# Designing a minibinder for a DUF2164 protein

Our target was a DUF2164 domain-containing protein from Bacillota, and the sequence used may represent just one domain of it. The site was largely helical, with a hydrophobic stretch of leucine, isoleucine, methionine and aromatic side chains bordered by polar ones.

Target sequence: MIPIKLPKQERDQILHRIITHHYEQTGDEMGEIAAENLLDFMLKEIGPYFYNQAVSDSLETLEQKYYSMEEDLQALKRPLLTNRR

Starting binder, 69 residues: SSDEEISEEELKEFAKKLAELAKKHGLKPTPEELKGFAEAAARAAKSSGLSLDTFADFVDIFMEYMAAS

In silico complex, binder last:
């Protein structure tokens, strides 16, 4: 449902690094379309792993804060008459 | 530097390199997810005329950027 998108500036930075790296390794200039196809493959195939990891990390943080709030609410309970002193 | 068909051994080494890259960049894919990605990436590398080592370098670049985000 939610596609992973990169802002244009970040997209251009990655494309530049891909093209530059290819030229450094091979002496050949990779075409812009070829570089875009590689980036799109990685966004499609690897991007969801980074997205899901971020969601999982957020859920873990949420769970920890939920338990903290639950403890605070439990601490508001008043002692029962049988627990006097 | 074999023919175009990627051997099972080359694919295993490629998947192992991808596992190291994933760990380096904070990802924890399952072995099955790594195998699936390695197979898809090997096909993409072959269709693009890229060696597996060159493709892994691009994966590293991409993961570095994504992890910094």
């Amino acid at each position: 449902m939610i596609p992973i998108k990169l802002p244009k500036q970040e997209r251009d930075q990655i494309l530049h690094r891909i093209i530059t790296h290819h030229y450094e390794q091979t002496g050949d200039e990779m075409g812009e379309i070829a570089a875009e196809n590689l980036l799109d493959f990685m966004l499609k195939e690897i991007g969801p792993y980074f997205y899901n990891q971020a969601v999982s990390d957020s859920l873990e943080t949420l769970e920890q804060k939920y338990y903290s709030m639950e403890e605070d609410l439990q601490a508001l309970k008043r002692p029962l008459l049988t627990n006097r002193r | 530097s074999s023919d175009e068909e990627i051997s099972e051994e080359e694919l295993k080494e490629f998947a192992k390199k991808l596992a190291e890259l994933a760990k380096k960049h904070g990802l924890k894919p399952t072995p099955e997810e790594l195998k699936g990605f390695a197979e898809a990436a090997a096909r993409a590398a072959k269709s693009s005329g890229l060696s597996l080592d060159t493709f892994a370098d691009f994966v590293d670049i991409f993961m570095e950027y994504m992890a910094a985000s």

Every structure and binding effect you will meet here was computed, and none was measured.

At the outset, the binder's third helix lay across much of the site, its second helix covered target F41, and a loop reached target Y49 and F50. In each trial, a script mutated the parent, meaning the best design up to that point.

## Trial 1: A67W

We began near the end of the binder's third helix, where A67 just grazed target F50. The A67W mutation compromised predicted affinity, and we kept the starting design. Tryptophan, for all its size, still only grazed F50, so it probably added bulk without finding a useful surface.

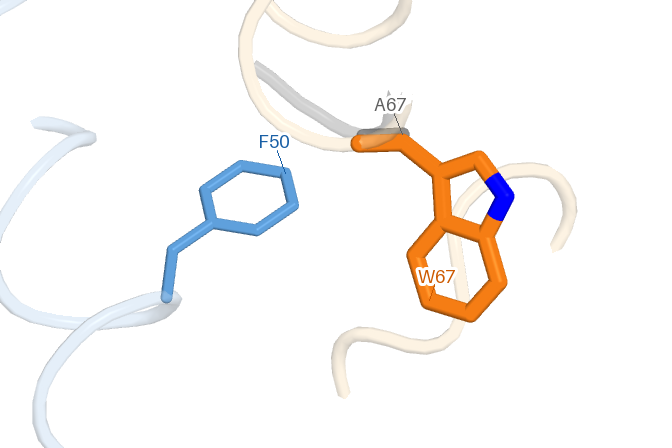
A67W beside target F50, with the old side chain in gray, the new one in orange and target residues in blue. These views use one predicted model apiece and draw its polar contacts as dashes; the discussion ignores those that don't recur across predictions.

## Trial 2: M63D

One turn back, binder M63 rested against target I46 and F50. With M63D, predicted binding worsened sharply, and the mutation was dropped. The complex could no longer be modelled reliably, so we had no new contacts to inspect. A short, charged aspartate was presumably a poor match for those greasy partners, since burying a carboxylate means stripping away its water.

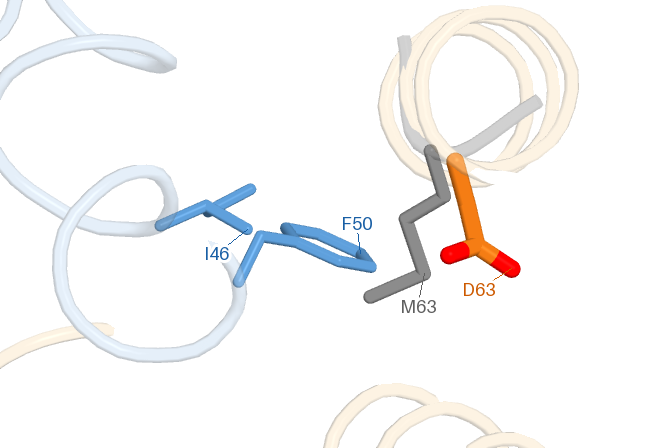
M63D with target I46 and F50.

## Trial 3: F62E

Next door, binder F62 sat among target L39, M42, L43 and I46. F62E, placed in the parent, shifted predicted binding unfavorably and was set aside. Glutamate lost L39 but kept the other partners and hydrogen-bonded to the backbone of L43. Binder F37 also exchanged target F41 for Y49. New hydrogen bonds, here and elsewhere, apparently could not pay for a charge in this hydrophobic patch.

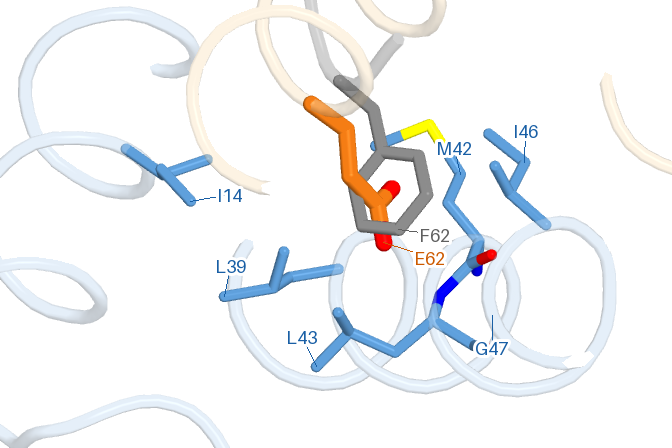
F62E with target L39, M42, L43 and I46.

## Trial 4: P29M

Now to the binder's loop, where P29 touched target Y49. The P29M mutation boosted predicted affinity and entered the parent. Methionine kept Y49 and reached target I46, although binder V59 lost touch with that residue. The backbones of binder G26 and K28 also formed hydrogen bonds to target Q53. Replacing rigid proline with a long, flexible side chain may have let the whole loop settle closer.

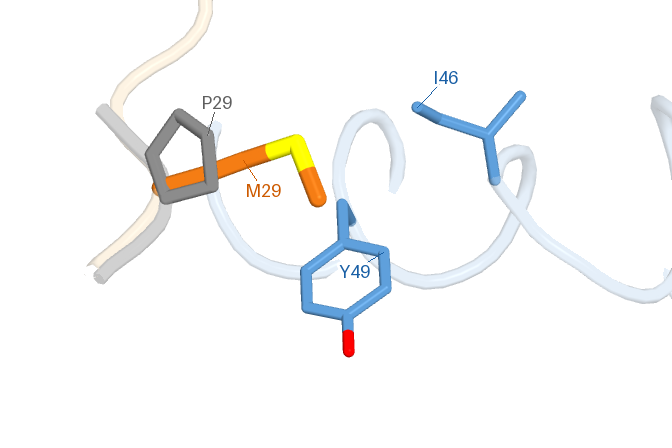
P29M with target I46 and Y49.

## Trial 5: F62V and Y65N

This pair shrank two aromatics on the third helix: F62, in its hydrophobic patch, and Y65, which touched target Q13, I14 and R17. Predicted binding held, and the parent stayed.

Valine retained only target L39 and M42, and asparagine only I14. Meanwhile, binder M66 picked up target L43, and binder S69 hydrogen-bonded to target E10. These gains may have offset the losses, but we could not separate the effects of the mutations.

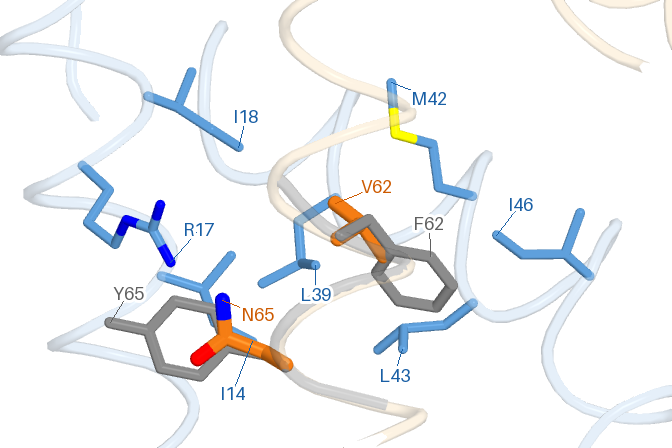
F62V and Y65N with target I14, R17, L39, M42, L43 and I46.

## Trial 6: K28N and L50H

Both positions lay in binder loops: K28 leaned on target Q53 and bonded to it through the backbone, while L50 touched target L38. Together, K28N and L50H left predicted binding about where it was, and neither was kept. Asparagine added a side-chain hydrogen bond to Q53, while histidine only brushed target H22, M30 and L38. Either the changes cancelled or neither mattered much.

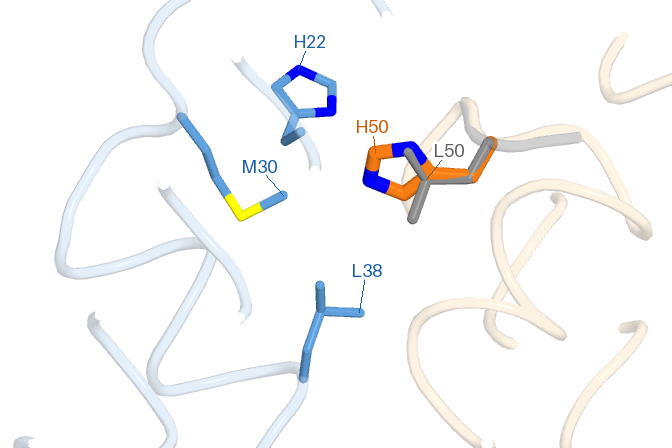
L50H with target H22, M30 and L38.

## Trial 7: A44R

On the binder's second helix, A44 touched target F41. The A44R mutation raised predicted affinity and joined P29M in the parent. Arginine kept F41 and extended to target L38. Why would a charged residue suit such neighbors? Its long hydrocarbon stem can lie against a nonpolar surface while its tip stays in water, which may be what happened here.

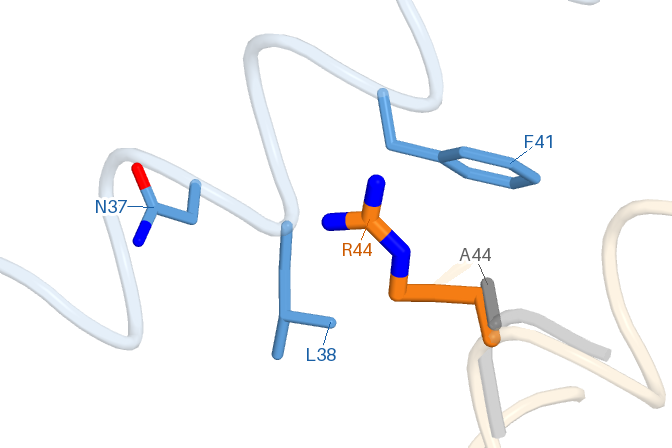
A44R with target N37, L38 and F41.

## Trial 8: M29F

Back in the loop, binder M29 spanned target I46 and Y49. With M29F, predicted binding worsened, so methionine stayed. Phenylalanine touched only Y49, binder L27 lost target I46, and the loop's backbone hydrogen bonds to target Q53 disappeared. The stiff ring probably displaced the loop, which suggested that shape mattered here as well as hydrophobicity.

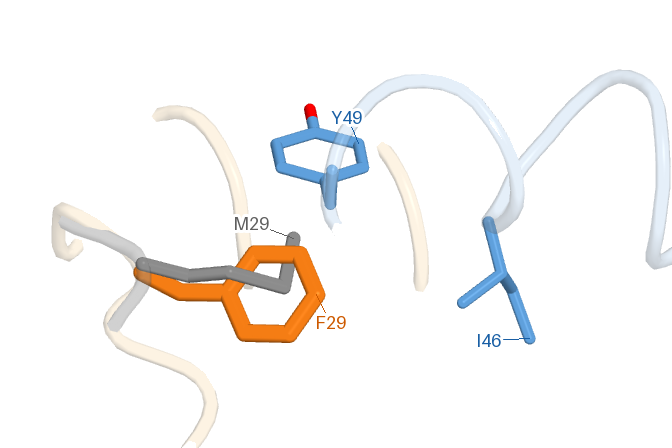
M29F with target I46 and Y49.

## Trial 9: F55Y and F62Y

Here two rings on the third helix each gained a hydroxyl. Binder F55 had touched target L38 and F41, and F62 had touched target L39, M42, L43 and I46. The pair shifted predicted binding unfavorably and was discarded.

Both tyrosines kept those partners, and binder Y62 hydrogen-bonded to the backbone of target G47. However, binder L27 and M29 both lost target I46. That disturbance, or the cost of burying a hydroxyl, could explain the result, though neither mutation could be singled out.

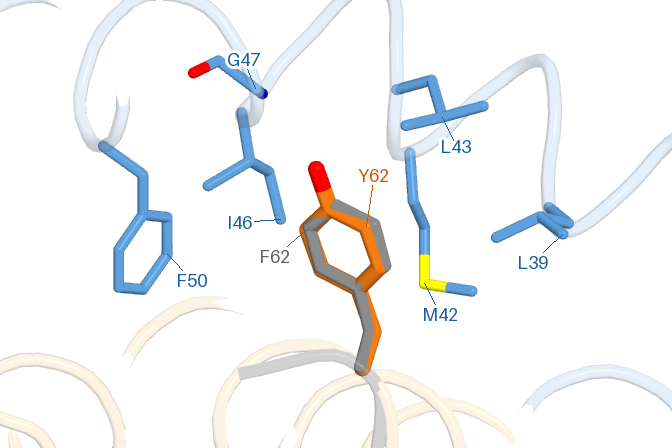
F62Y with target L39, M42, L43, I46 and G47.

## Trial 10: T54L and Y65V

These positions lay toward opposite ends of the third helix. Binder T54 had no consistent partner, while Y65 touched target Q13, I14 and R17. The double mutation boosted predicted affinity, and both changes were carried forward.

Leucine reached target Q25, and valine sat against target E10 and I14, while binder I61 lost target H21. Leucine may have added useful surface, and valine may have fitted more compactly, but the credit belonged to the pair.

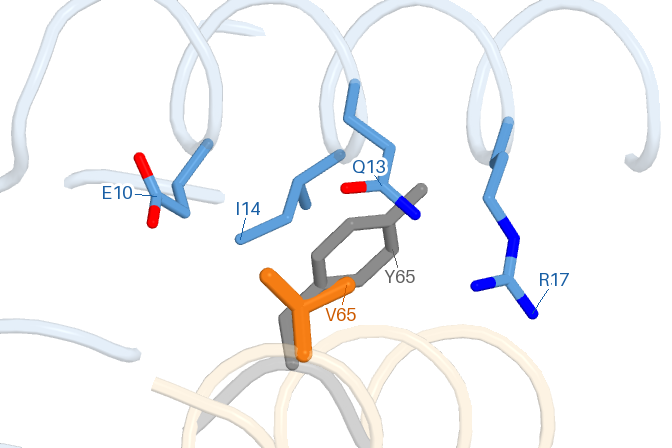
Y65V with target E10, Q13, I14 and R17.

## Trial 11: A41S and F58Y

Binder A41, on the second helix, touched target F41, and binder F58, on the third, nestled among target I18, H21, H22, M30 and L38. With A41S and F58Y, predicted binding held, and the parent was unchanged. Both new residues kept the old partners, and tyrosine added a hydrogen bond to H22, while binder L50 lost target L38. The similar shapes probably preserved the fit.

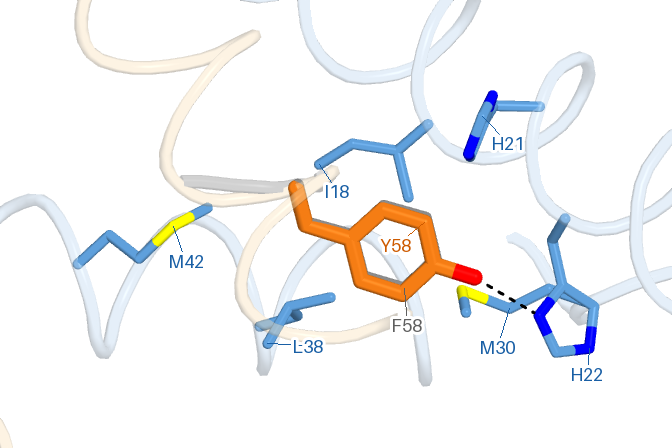
F58Y with target I18, H21, H22, M30 and L38.

## Trial 12: E33V and F62V

Binder E33, on the second helix, touched target Y49, and F62 by now reached target F50 as well as its earlier partners. Placing valine at both positions shifted predicted binding unfavorably, and we kept neither.

Binder V33 still met Y49, but V62 lost target L43, I46 and F50, with neighboring binder residues moving in on target M42 and L43. Lost packing was a plausible cause. Recall, though, that F62V had been tolerated alongside Y65N, so E33V or the changed parent may have contributed.

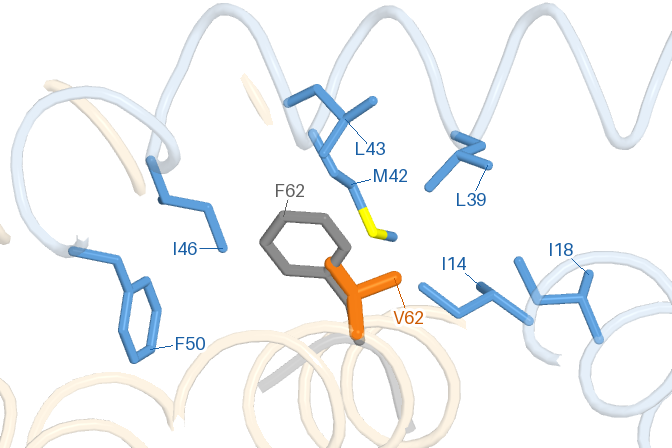
F62V with target L39, M42, L43, I46 and F50.

## Trial 13: L50I

We returned to binder L50, the loop residue against target L38. The L50I mutation spared predicted affinity, and leucine stayed. Isoleucine made the same contact, suggesting little sensitivity to where the side chain branched.

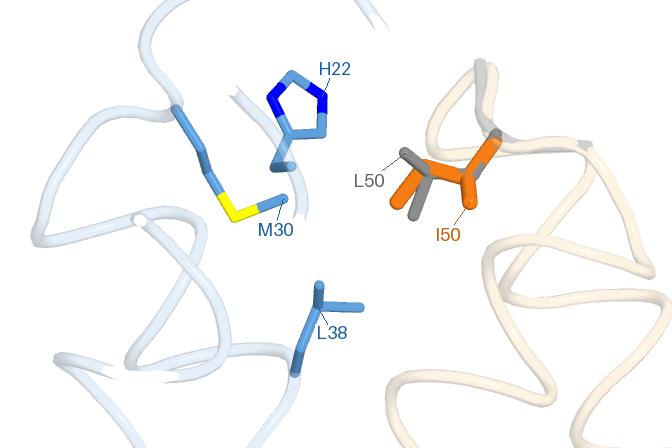
L50I with target H22, M30 and L38.

## Trial 14: F58Y

This time F58, with its partners from target I18 to L38, was mutated alone. Predicted binding held, and the parent kept phenylalanine. Tyrosine again preserved the ring's contacts and hydrogen-bonded to target H22. That bond may simply have replaced bonds to water, leaving no net gain.

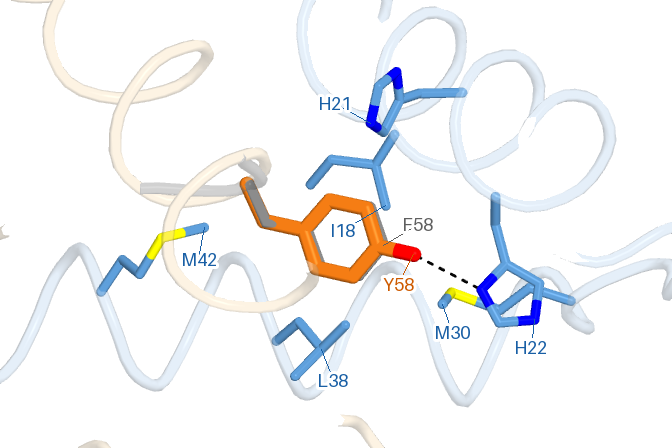
F58Y with target I18, H21, H22, M30 and L38.

## Trial 15: L27H

In the loop, binder L27 lay against target Y49 and F50. L27H, placed in the parent, shifted predicted binding unfavorably and was dropped. Histidine kept F50 but traded Y49 for target Q53, while binder I61 regained target H21. The more polar ring probably covered the aromatic pair less well than leucine had.

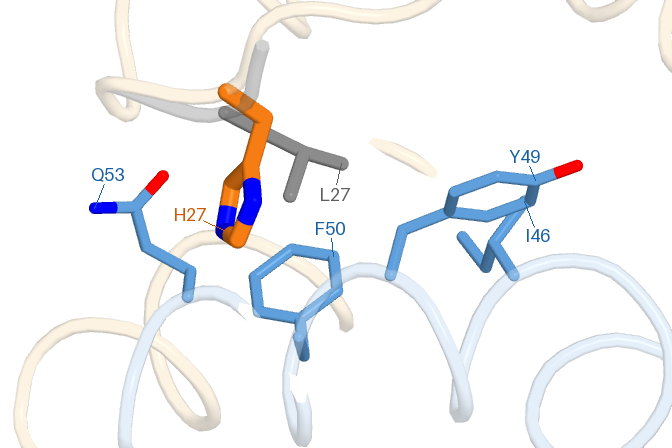
L27H with target Y49, F50 and Q53.

## Trial 16: M29A and A67I

In this parent, the loop's M29 touched only target Y49, and A67 on the third helix still grazed target F50. The M29A and A67I mutations compromised predicted affinity and were not retained.

Alanine hardly reached Y49. Isoleucine made firmer contact with F50, but binder F62 lost that same partner. Shortening the loop residue and crowding F50 were both plausible costs, and this trial could not distinguish them.

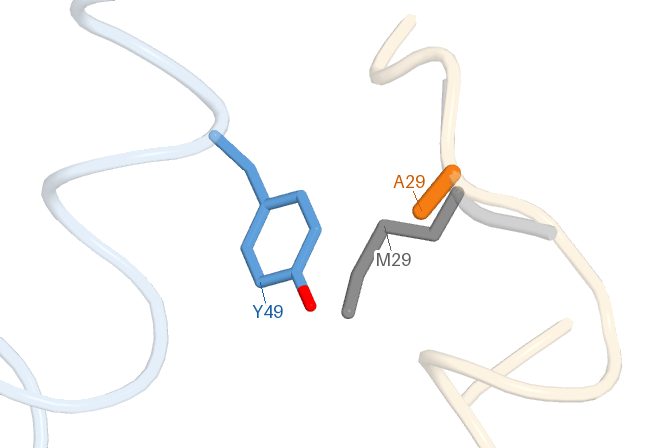
M29A with target Y49.

## Trial 17: L54S and S69Y

Binder L54, on the third helix, touched target Q25, while the terminal S69 only skimmed target E10. With L54S and S69Y, predicted binding worsened greatly, and the parent stood.

Serine had no lasting target contact, whereas tyrosine spread over target L6, P7 and E10. Losing leucine may have hurt, as would fit the earlier gain involving T54L. Still, neither mutation was tested alone, and the contacts did not explain so large a drop.

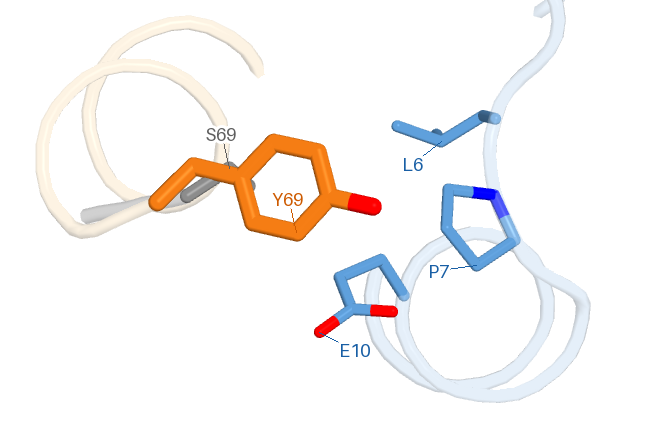
S69Y with target L6, P7 and E10.

## Trial 18: L50V

This mutation shortened binder L50, in its loop beside target L38. L50V left predicted binding about where it was, so it was not adopted. Valine only brushed target M30, and binder F55 also lost target L38, while binder I61 gained target I14. As with the other replacements here, the side chain at position 50 seemed to contribute little.

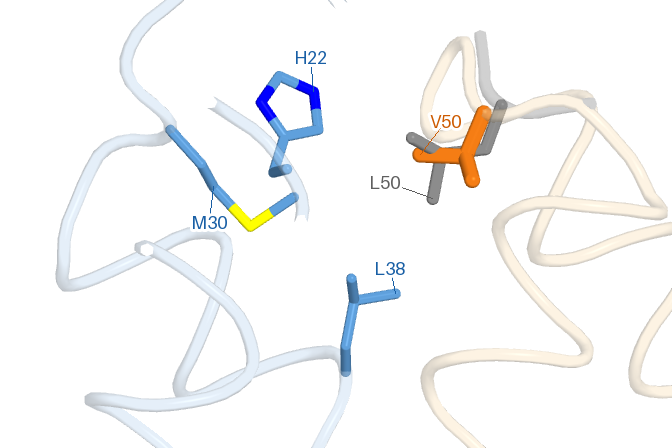
L50V with target H22, M30 and L38.

## The resulting design

The best design overall came from trial 10 and carried P29M, A44R, T54L and Y65V.

Final sequence: SSDEEISEEELKEFAKKLAELAKKHGLKMTPEELKGFAEAAARRAKSSGLSLDLFADFVDIFMEVMAAS

It was predicted to bind far better than the starting design, with a confidently modelled interface. In that model, binder R44 hydrogen-bonded to the backbone of target N37, binder D57 hydrogen-bonded to target H21, and binder E64 formed a salt bridge with target R17.

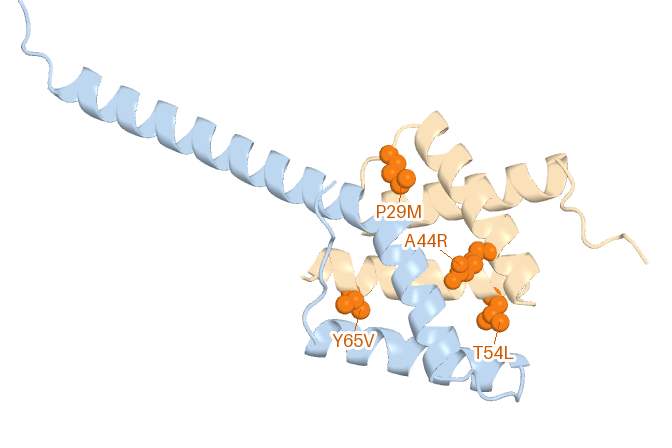
The whole final complex, with the target in pale blue, the binder in pale orange and the side chains that differ from the start as orange spheres.

## What this target wants from a binder

So what did the predictions favor? At the center, they favored nonpolar binder residues: F62 and M63 against the target's patch from L39 to F50, and an aromatic ring, phenylalanine or tyrosine, at 58 near target H21 and H22. Binder F37 and F55 covered target F41, though their separate contributions were untested.

In the loop, the predictions favored leucine at 27 and flexible methionine at 29 against target Y49, with the backbone bonded to target Q53. Farther out, they favored arginine at 44 over target F41, and leucine at 54 together with valine at 65. Binder position 50 tolerated every replacement tried.

They argued against acidic residues at binder positions 62 and 63, histidine at 27, phenylalanine at 29 and tryptophan at 67. Added side-chain hydrogen bonds were no guarantee of better predicted binding, so the modelled priority was a well-fitted hydrophobic face.